# Designing a nanobody against baseplate assembly protein J

Target, baseplate assembly protein J from Escherichia coli: MERVADYIAGHTDPITGLIVGQPDGVNVTVFAPESKPVNPRIYISPKTAELKQAITHAINTMFFNEVTPGGALAPSRIIRAVAGVTGLDDFEVRFPTEIQRSENTELLTPGTIEWL

Starting nanobody: QVQLVETGGGLVQPGGSLRLSCTASGFTIYQKNMNWVRQAPGKGLEWLSGIGPVEGTTYYADSVKGRFTISRDNAKNTLYLQMNSLQPDDTAVYFCAKDRRVGEISPGNLDFSIWGQGTQVTVSS

Modelled complex:
Amino acid sequence: MERVADYIAGHTDPITGLIVGQPDGVNVTVFAPESKPVNPRIYISPKTAELKQAITHAINTMFFNEVTPGGALAPSRIIRAVAGVTGLDDFEVRFPTEIQRSENTELLTPGTIEWL
Amino acid sequence: QVQLVETGGGLVQPGGSLRLSCTASGFTIYQKNMNWVRQAPGKGLEWLSGIGPVEGTTYYADSVKGRFTISRDNAKNTLYLQMNSLQPDDTAVYFCAKDRRVGEISPGNLDFSIWGQGTQVTVSS
């Protein structure tokens, strides 16, 4: 009982990431979602380490706040995150150009940014 | 190479309407602050309108508010200015332009990194 509640509250079984229990006589299987990375391709100017770090942070924060298992990610969310960074002269998000989708067992995650 | 090309200017009678178009090459207008500016004969540059990225928040100079409408078609990578109730003092060369820096549009700012060549609008009887 206590371990199952801890898994629901953010504890993970290191063997499988699975929690199996029977609240109210119903079998419940809870999976840690499989990560599905999104690897943006982004032009920026100036191309400084400071701006790369600020943009990476903005994108990671967006994923944390807005993306859920089985969710979708419109390119506009990445564009808004980049456009909010102070100090940019210019940018262009070259990928993604279409909605990124995940299955209910998957979670879209921030992957590696290719700086152009 | 980046480029902005304006079209749709011409001669119109007072009270008439025109729609200007501005097609971008080499960058995506959906991701940028885009603006319309005009220059009347013998006068300085006047900022008219701007549209921000994504949600497309729009801004207008008081001189054109209610008469002009900025919009865009992202599939055509084209910015528009719908001009209604035109009067002779709207006679000018009209330019589209991209803000030099990223950030919220500052109404009246003329610091642009990319300019079109302009299209002539003449309002006369």

Residues are numbered sequentially along each chain, not by an antibody scheme. The target site combines helical residues (Ser76, Ile79, Arg80, Ala83), the loop residue Leu88, and a strand from Asp89 to Arg94, where acidic side chains lie among hydrophobic ones.

In the starting nanobody, the CDR1 loop meets the strand and Ile79, CDR2 lies against the helix, and CDR3 reaches Ala83 and the stretch from Leu88 to Phe91. Each round is compared with the best design so far, called the reference. All structures and binding effects here come from computation, not experiment.

## Round 1: T28R

Problem: What happens when T28R puts a long, positive side chain in CDR1?

Solution: The modelled interaction gets much weaker. Binder Thr28 hydrogen-bonds to target Glu92 through both backbone and side chain, whereas the variant cannot be placed reliably. Arginine complements glutamate in charge, but may be too long for this close approach.

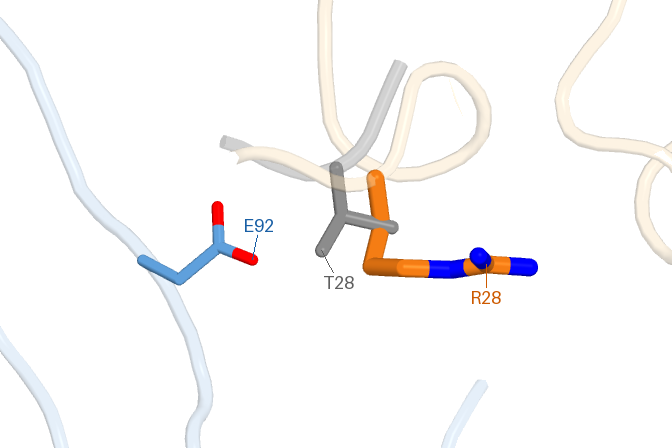
T28R beside target Glu92, with the old side chain gray, the new one orange and the target blue. These views use one predicted model apiece and draw its polar contacts as dashes; the discussion ignores those that don't recur across predictions.

## Round 2: Y30H and P53L

Problem: How do Y30H in CDR1 and P53L in CDR2 fare together?

Solution: The pair is predicted to improve binding and joins the reference. Binder Leu53 rests against target Ala83, which proline only grazed, while His30 keeps little of tyrosine's contact with target Ile79. Elsewhere, binder Lys32 gains a salt bridge to target Asp90, and binder Val102 loses its backbone hydrogen bond with target Leu88. Leucine may cover the helix better, but neither substitution can be credited alone.

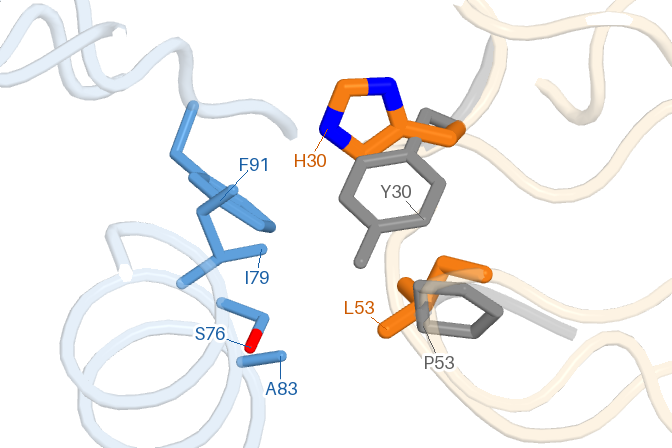
P53L and Y30H with target Ser76, Ile79, Ala83 and Phe91.

## Round 3: T28N

Problem: What does T28N, exchanging a hydroxyl-bearing side chain for an amide, do in CDR1?

Solution: The variant is predicted to bind worse. Binder Asn28 keeps the backbone hydrogen bond to target Glu92, but its side chain lies against that residue without bonding to it. Threonine's compact, branched shape may fit better.

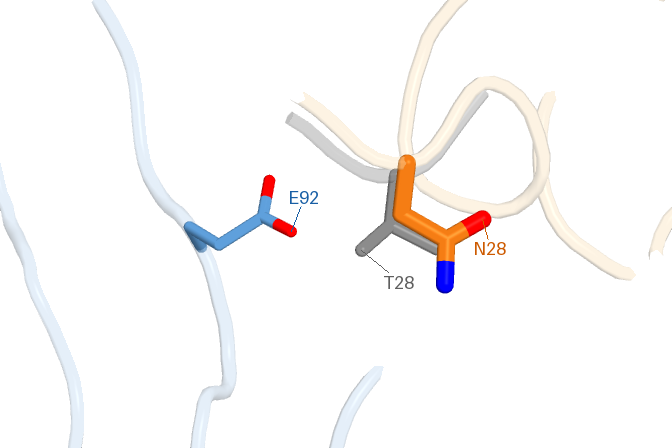
T28N next to target Glu92.

## Round 4: V102I

Problem: V102I adds one carbon to a hydrophobic CDR3 side chain. What follows?

Solution: The modelled interaction gets stronger, and V102I is carried forward. Like valine, binder Ile102 touches target Ala83, Leu88, Asp90 and Phe91. Since the partners are unchanged, the gain plausibly comes from filling this largely nonpolar space between helix and strand more completely.

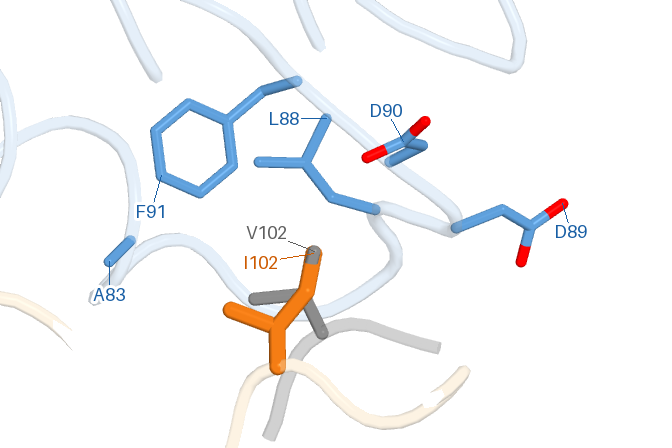
V102I among target Ala83, Leu88, Asp89, Asp90 and Phe91.

## Round 5: V54Y

Problem: How does CDR2 respond to the aromatic ring of V54Y?

Solution: The design is predicted to bind much worse. Binder Val54 sits against target Ile79, while tyrosine leans on target Arg80 instead, and the backbone hydrogen bond from binder Leu53 to Arg80 disappears. The ring seems to give up a hydrophobic match and disturb its neighbour.

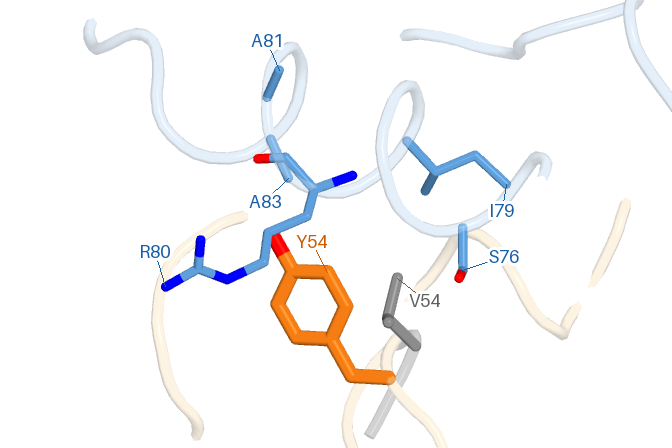
V54Y with target Ser76, Ile79, Arg80, Ala81 and Ala83.

## Round 6: I102A

Problem: What is the effect of I102A, which leaves a methyl group at this CDR3 position?

Solution: It is predicted to impair binding greatly. Binder Ala102 still reaches target Ala83 and Phe91 but loses Leu88 and Asp90. Together with round 4, this suggests that the spot rewards hydrophobic volume, at least up to isoleucine.

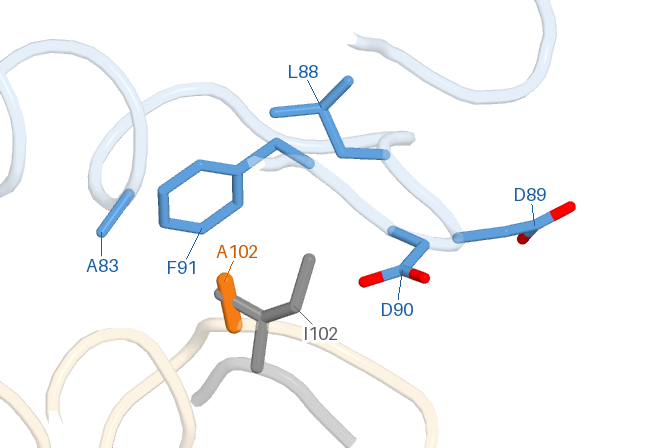
I102A among target Ala83, Leu88, Asp89, Asp90 and Phe91.

## Round 7: L53P and K98Y

Problem: What comes of combining L53P in CDR2 with K98Y in CDR3?

Solution: The modelled interaction becomes far weaker, with no dependable placement of the nanobody. In the reference, binder Leu53 touches target Ala83 and bonds through its backbone to Arg80, while binder Lys98 forms a salt bridge with target Asp90. The starting design accommodates Pro53, so losing the lysine's charge may matter, but the two effects are not separated.

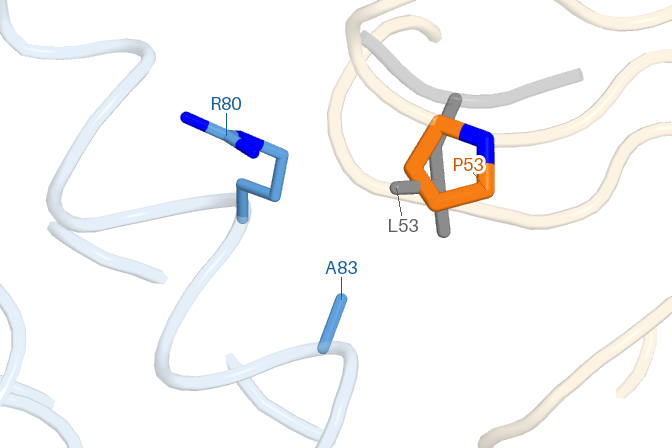
L53P beside target Arg80 and Ala83.

## Round 8: K32H

Problem: How does K32H, placing an imidazole ring in CDR1, affect the design?

Solution: Predicted binding is much worse. Binder Lys32 forms salt bridges with target Asp90 and Glu92 and hydrogen-bonds to the backbone of Phe91; the variant's arrangement is uncertain. Histidine is shorter and mostly uncharged, so it probably cannot engage both acids.

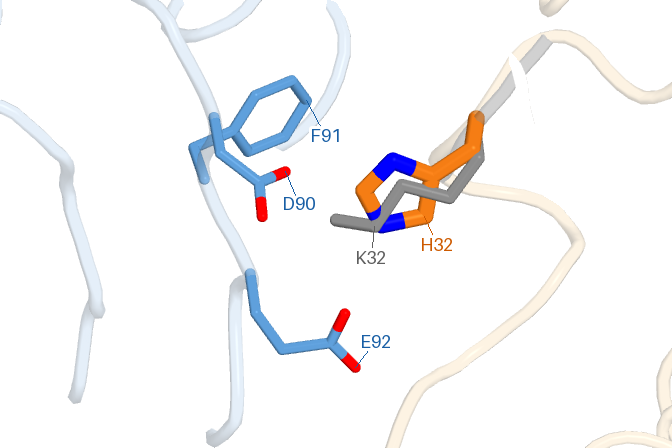
K32H laid onto the earlier design's pose, with target Asp90, Phe91 and Glu92.

## Round 9: T28N

Problem: What does T28N do now that the reference carries Ile102?

Solution: It is again predicted to impair binding. This time binder Asn28 keeps both the backbone and side-chain hydrogen bonds to target Glu92. The contacts therefore do not explain the result, and the bond lost in round 3 is unlikely to be the whole story there.

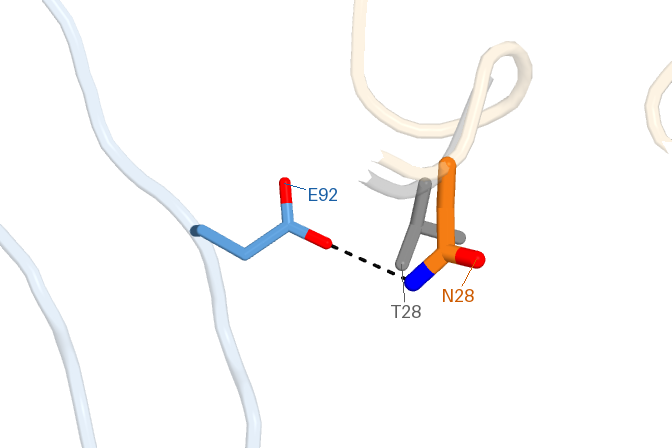
T28N alongside target Glu92.

## Round 10: Q31W

Problem: What happens when Q31W brings a broad indole ring into CDR1?

Solution: The modelled interaction weakens sharply, and no trustworthy bound arrangement emerges. Binder Gln31 fits against target Ile79, Glu92 and Val93 and hydrogen-bonds to the Val93 backbone. Tryptophan is probably too bulky to reproduce the slender amide's approach to the strand.

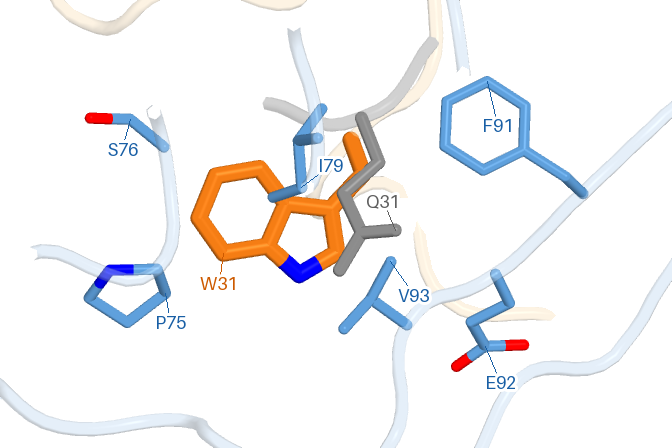
Q31W with target Pro75, Ser76, Ile79, Phe91, Glu92 and Val93.

## Round 11: T28Q and L53N

Problem: How do two amides fare, T28Q in CDR1 and L53N in CDR2?

Solution: This variant is predicted to bind far worse, and its contacts cannot be assigned reliably. Glutamine may be too long to copy binder Thr28's bonds to target Glu92, and asparagine is a more polar partner for target Ala83 than binder Leu53. Either or both could be responsible.

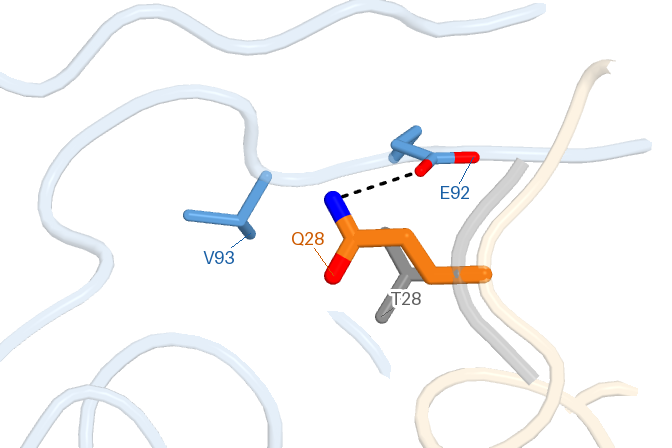
T28Q near target Glu92 and Val93.

## Round 12: K32Y and V54Y

Problem: What results from two tyrosines, K32Y in CDR1 and V54Y in CDR2?

Solution: Together they are predicted to impair binding severely, leaving the nanobody's position unresolved. The substitutions remove the charge that pairs with target Asp90 and Glu92 and the valine that meets target Ile79. V54Y is already very costly alone, so the share due to K32Y is unknown.

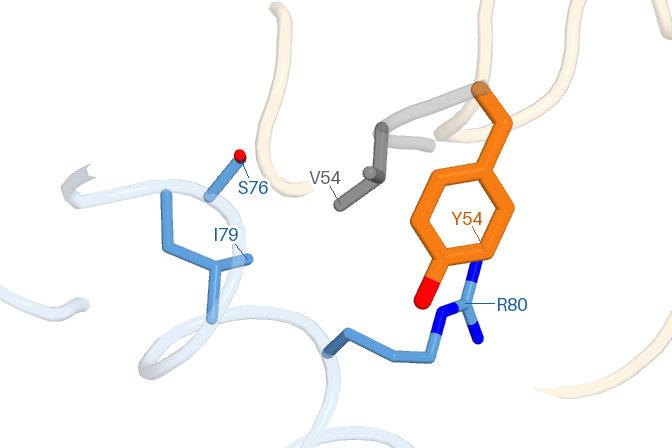
V54Y laid onto the earlier design's pose, with target Ser76, Ile79 and Arg80.

## Round 13: T28N and D99A

Problem: What if T28N is paired with D99A, which removes a negative charge from CDR3?

Solution: The modelled interaction gets much weaker. Binder Asn28 retains the hydrogen bonds to target Glu92 and also rests against it, but binder Leu53 loses its backbone bond to target Arg80. Neither Asp99 nor Ala99 touches the target consistently. Because T28N alone costs less, Asp99 may help shape the binder's loops.

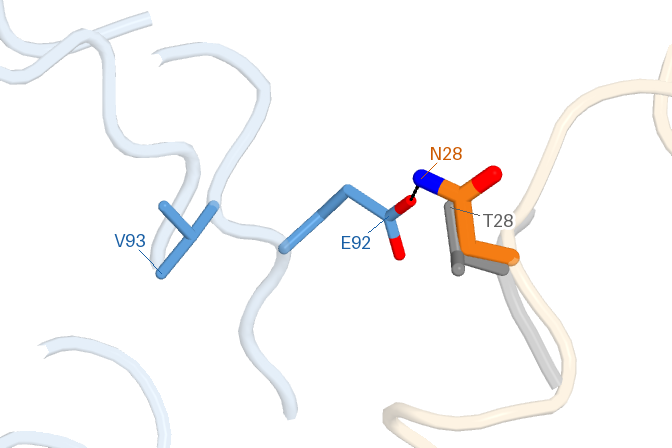
T28N with target Glu92 and Val93.

## Round 14: S106Y

Problem: What does S106Y, enlarging a small polar residue in CDR3, change?

Solution: The nanobody is predicted to bind worse. Neither serine nor tyrosine makes lasting contact with the target here, so the contacts offer no explanation. An indirect effect on the loop is possible.

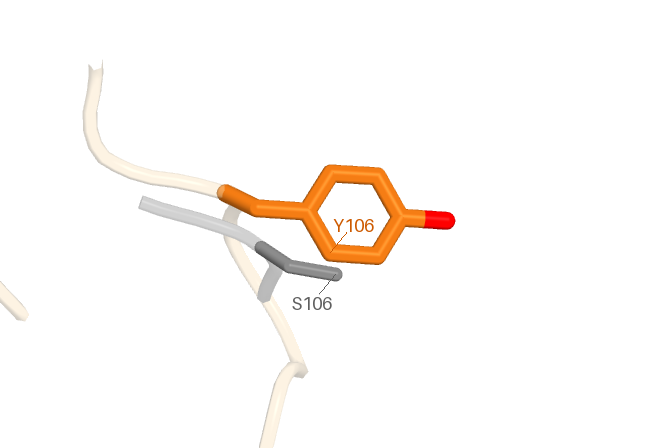
S106Y, with no target residue near enough to draw.

## Round 15: L53Y

Problem: How does L53Y, from aliphatic to aromatic in CDR2, play out?

Solution: Predicted binding gets far worse. Binder Tyr53 meets target Ile79 in place of leucine's partners Ala83 and Arg80, and the nanobody shifts. Target Glu92 loses its hydrogen bonds with binder Thr28 and its salt bridge with binder Lys32. Binder His30 now bonds to Glu92, and Lys32 leans on target Phe91, apparently without making up for the losses.

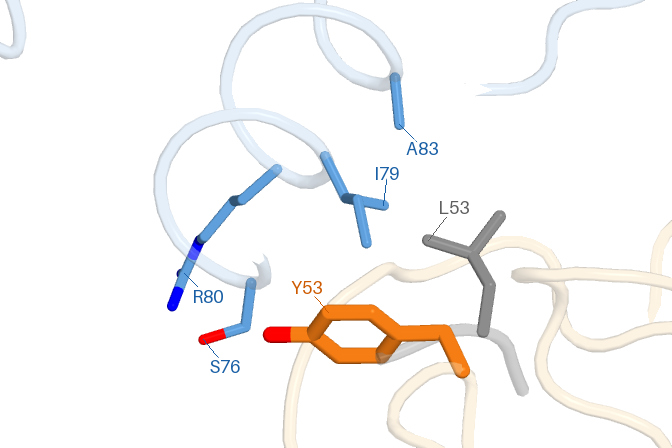
L53Y with target Ser76, Ile79, Arg80 and Ala83.

## Round 16: G26K

Problem: What does G26K, adding a positive side chain to CDR1, bring?

Solution: The modelled interaction is essentially unchanged, and the reference stays. Binder Gly26 only brushes target Arg94, and lysine finds no steady partner, suggesting that this position lies at the rim of the site.

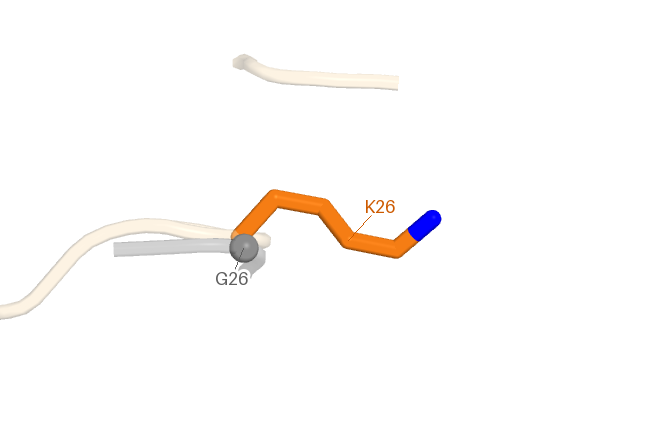
G26K, with no target residue close enough to show.

## The final design

The best design is the reference from round 4, carrying Y30H, P53L and V102I. It is predicted to bind better than the starting nanobody, with moderate confidence in the modelled interface.

Final sequence: QVQLVETGGGLVQPGGSLRLSCTASGFTIHQKNMNWVRQAPGKGLEWLSGIGLVEGTTYYADSVKGRFTISRDNAKNTLYLQMNSLQPDDTAVYFCAKDRRIGEISPGNLDFSIWGQGTQVTVSS

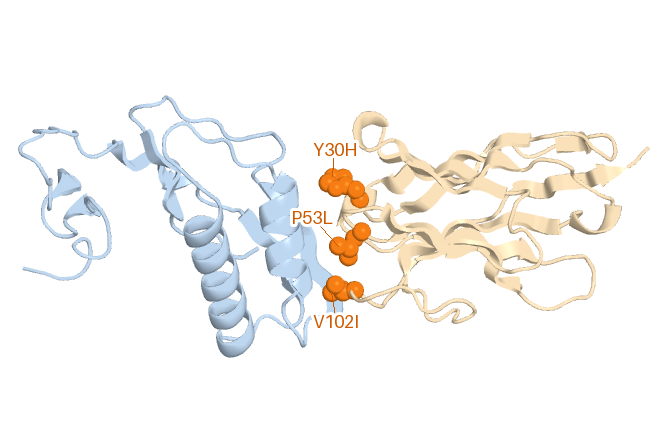
The final complex, with the target pale blue, the binder pale orange and the side chains changed by Y30H, P53L and V102I as orange spheres.

## What this target wants from a binder

Along the target's acidic strand, the predictions favor positive charge and closely fitted polar groups. Binder Lys32 pairs with target Asp90 and Glu92, and binder Lys98 also pairs with Asp90. Binder Thr28 and Gln31 hydrogen-bond to target Glu92 and the Val93 backbone, respectively.

Toward the helix, they favor medium-sized aliphatic side chains: binder Leu53 on target Ala83, binder Val54 on target Ile79, and binder Ile102 among target Ala83, Leu88 and Phe91. Binder Glu55 adds a salt bridge to target Arg80, though no round tests it.

In the binder, the predictions argue against aromatic rings at positions 31, 32, 53 and 54, against replacing Thr28 with arginine or asparagine, and against shrinking Ile102. They also favor keeping Ser106 and probably Asp99, even though neither has a steady partner on the target.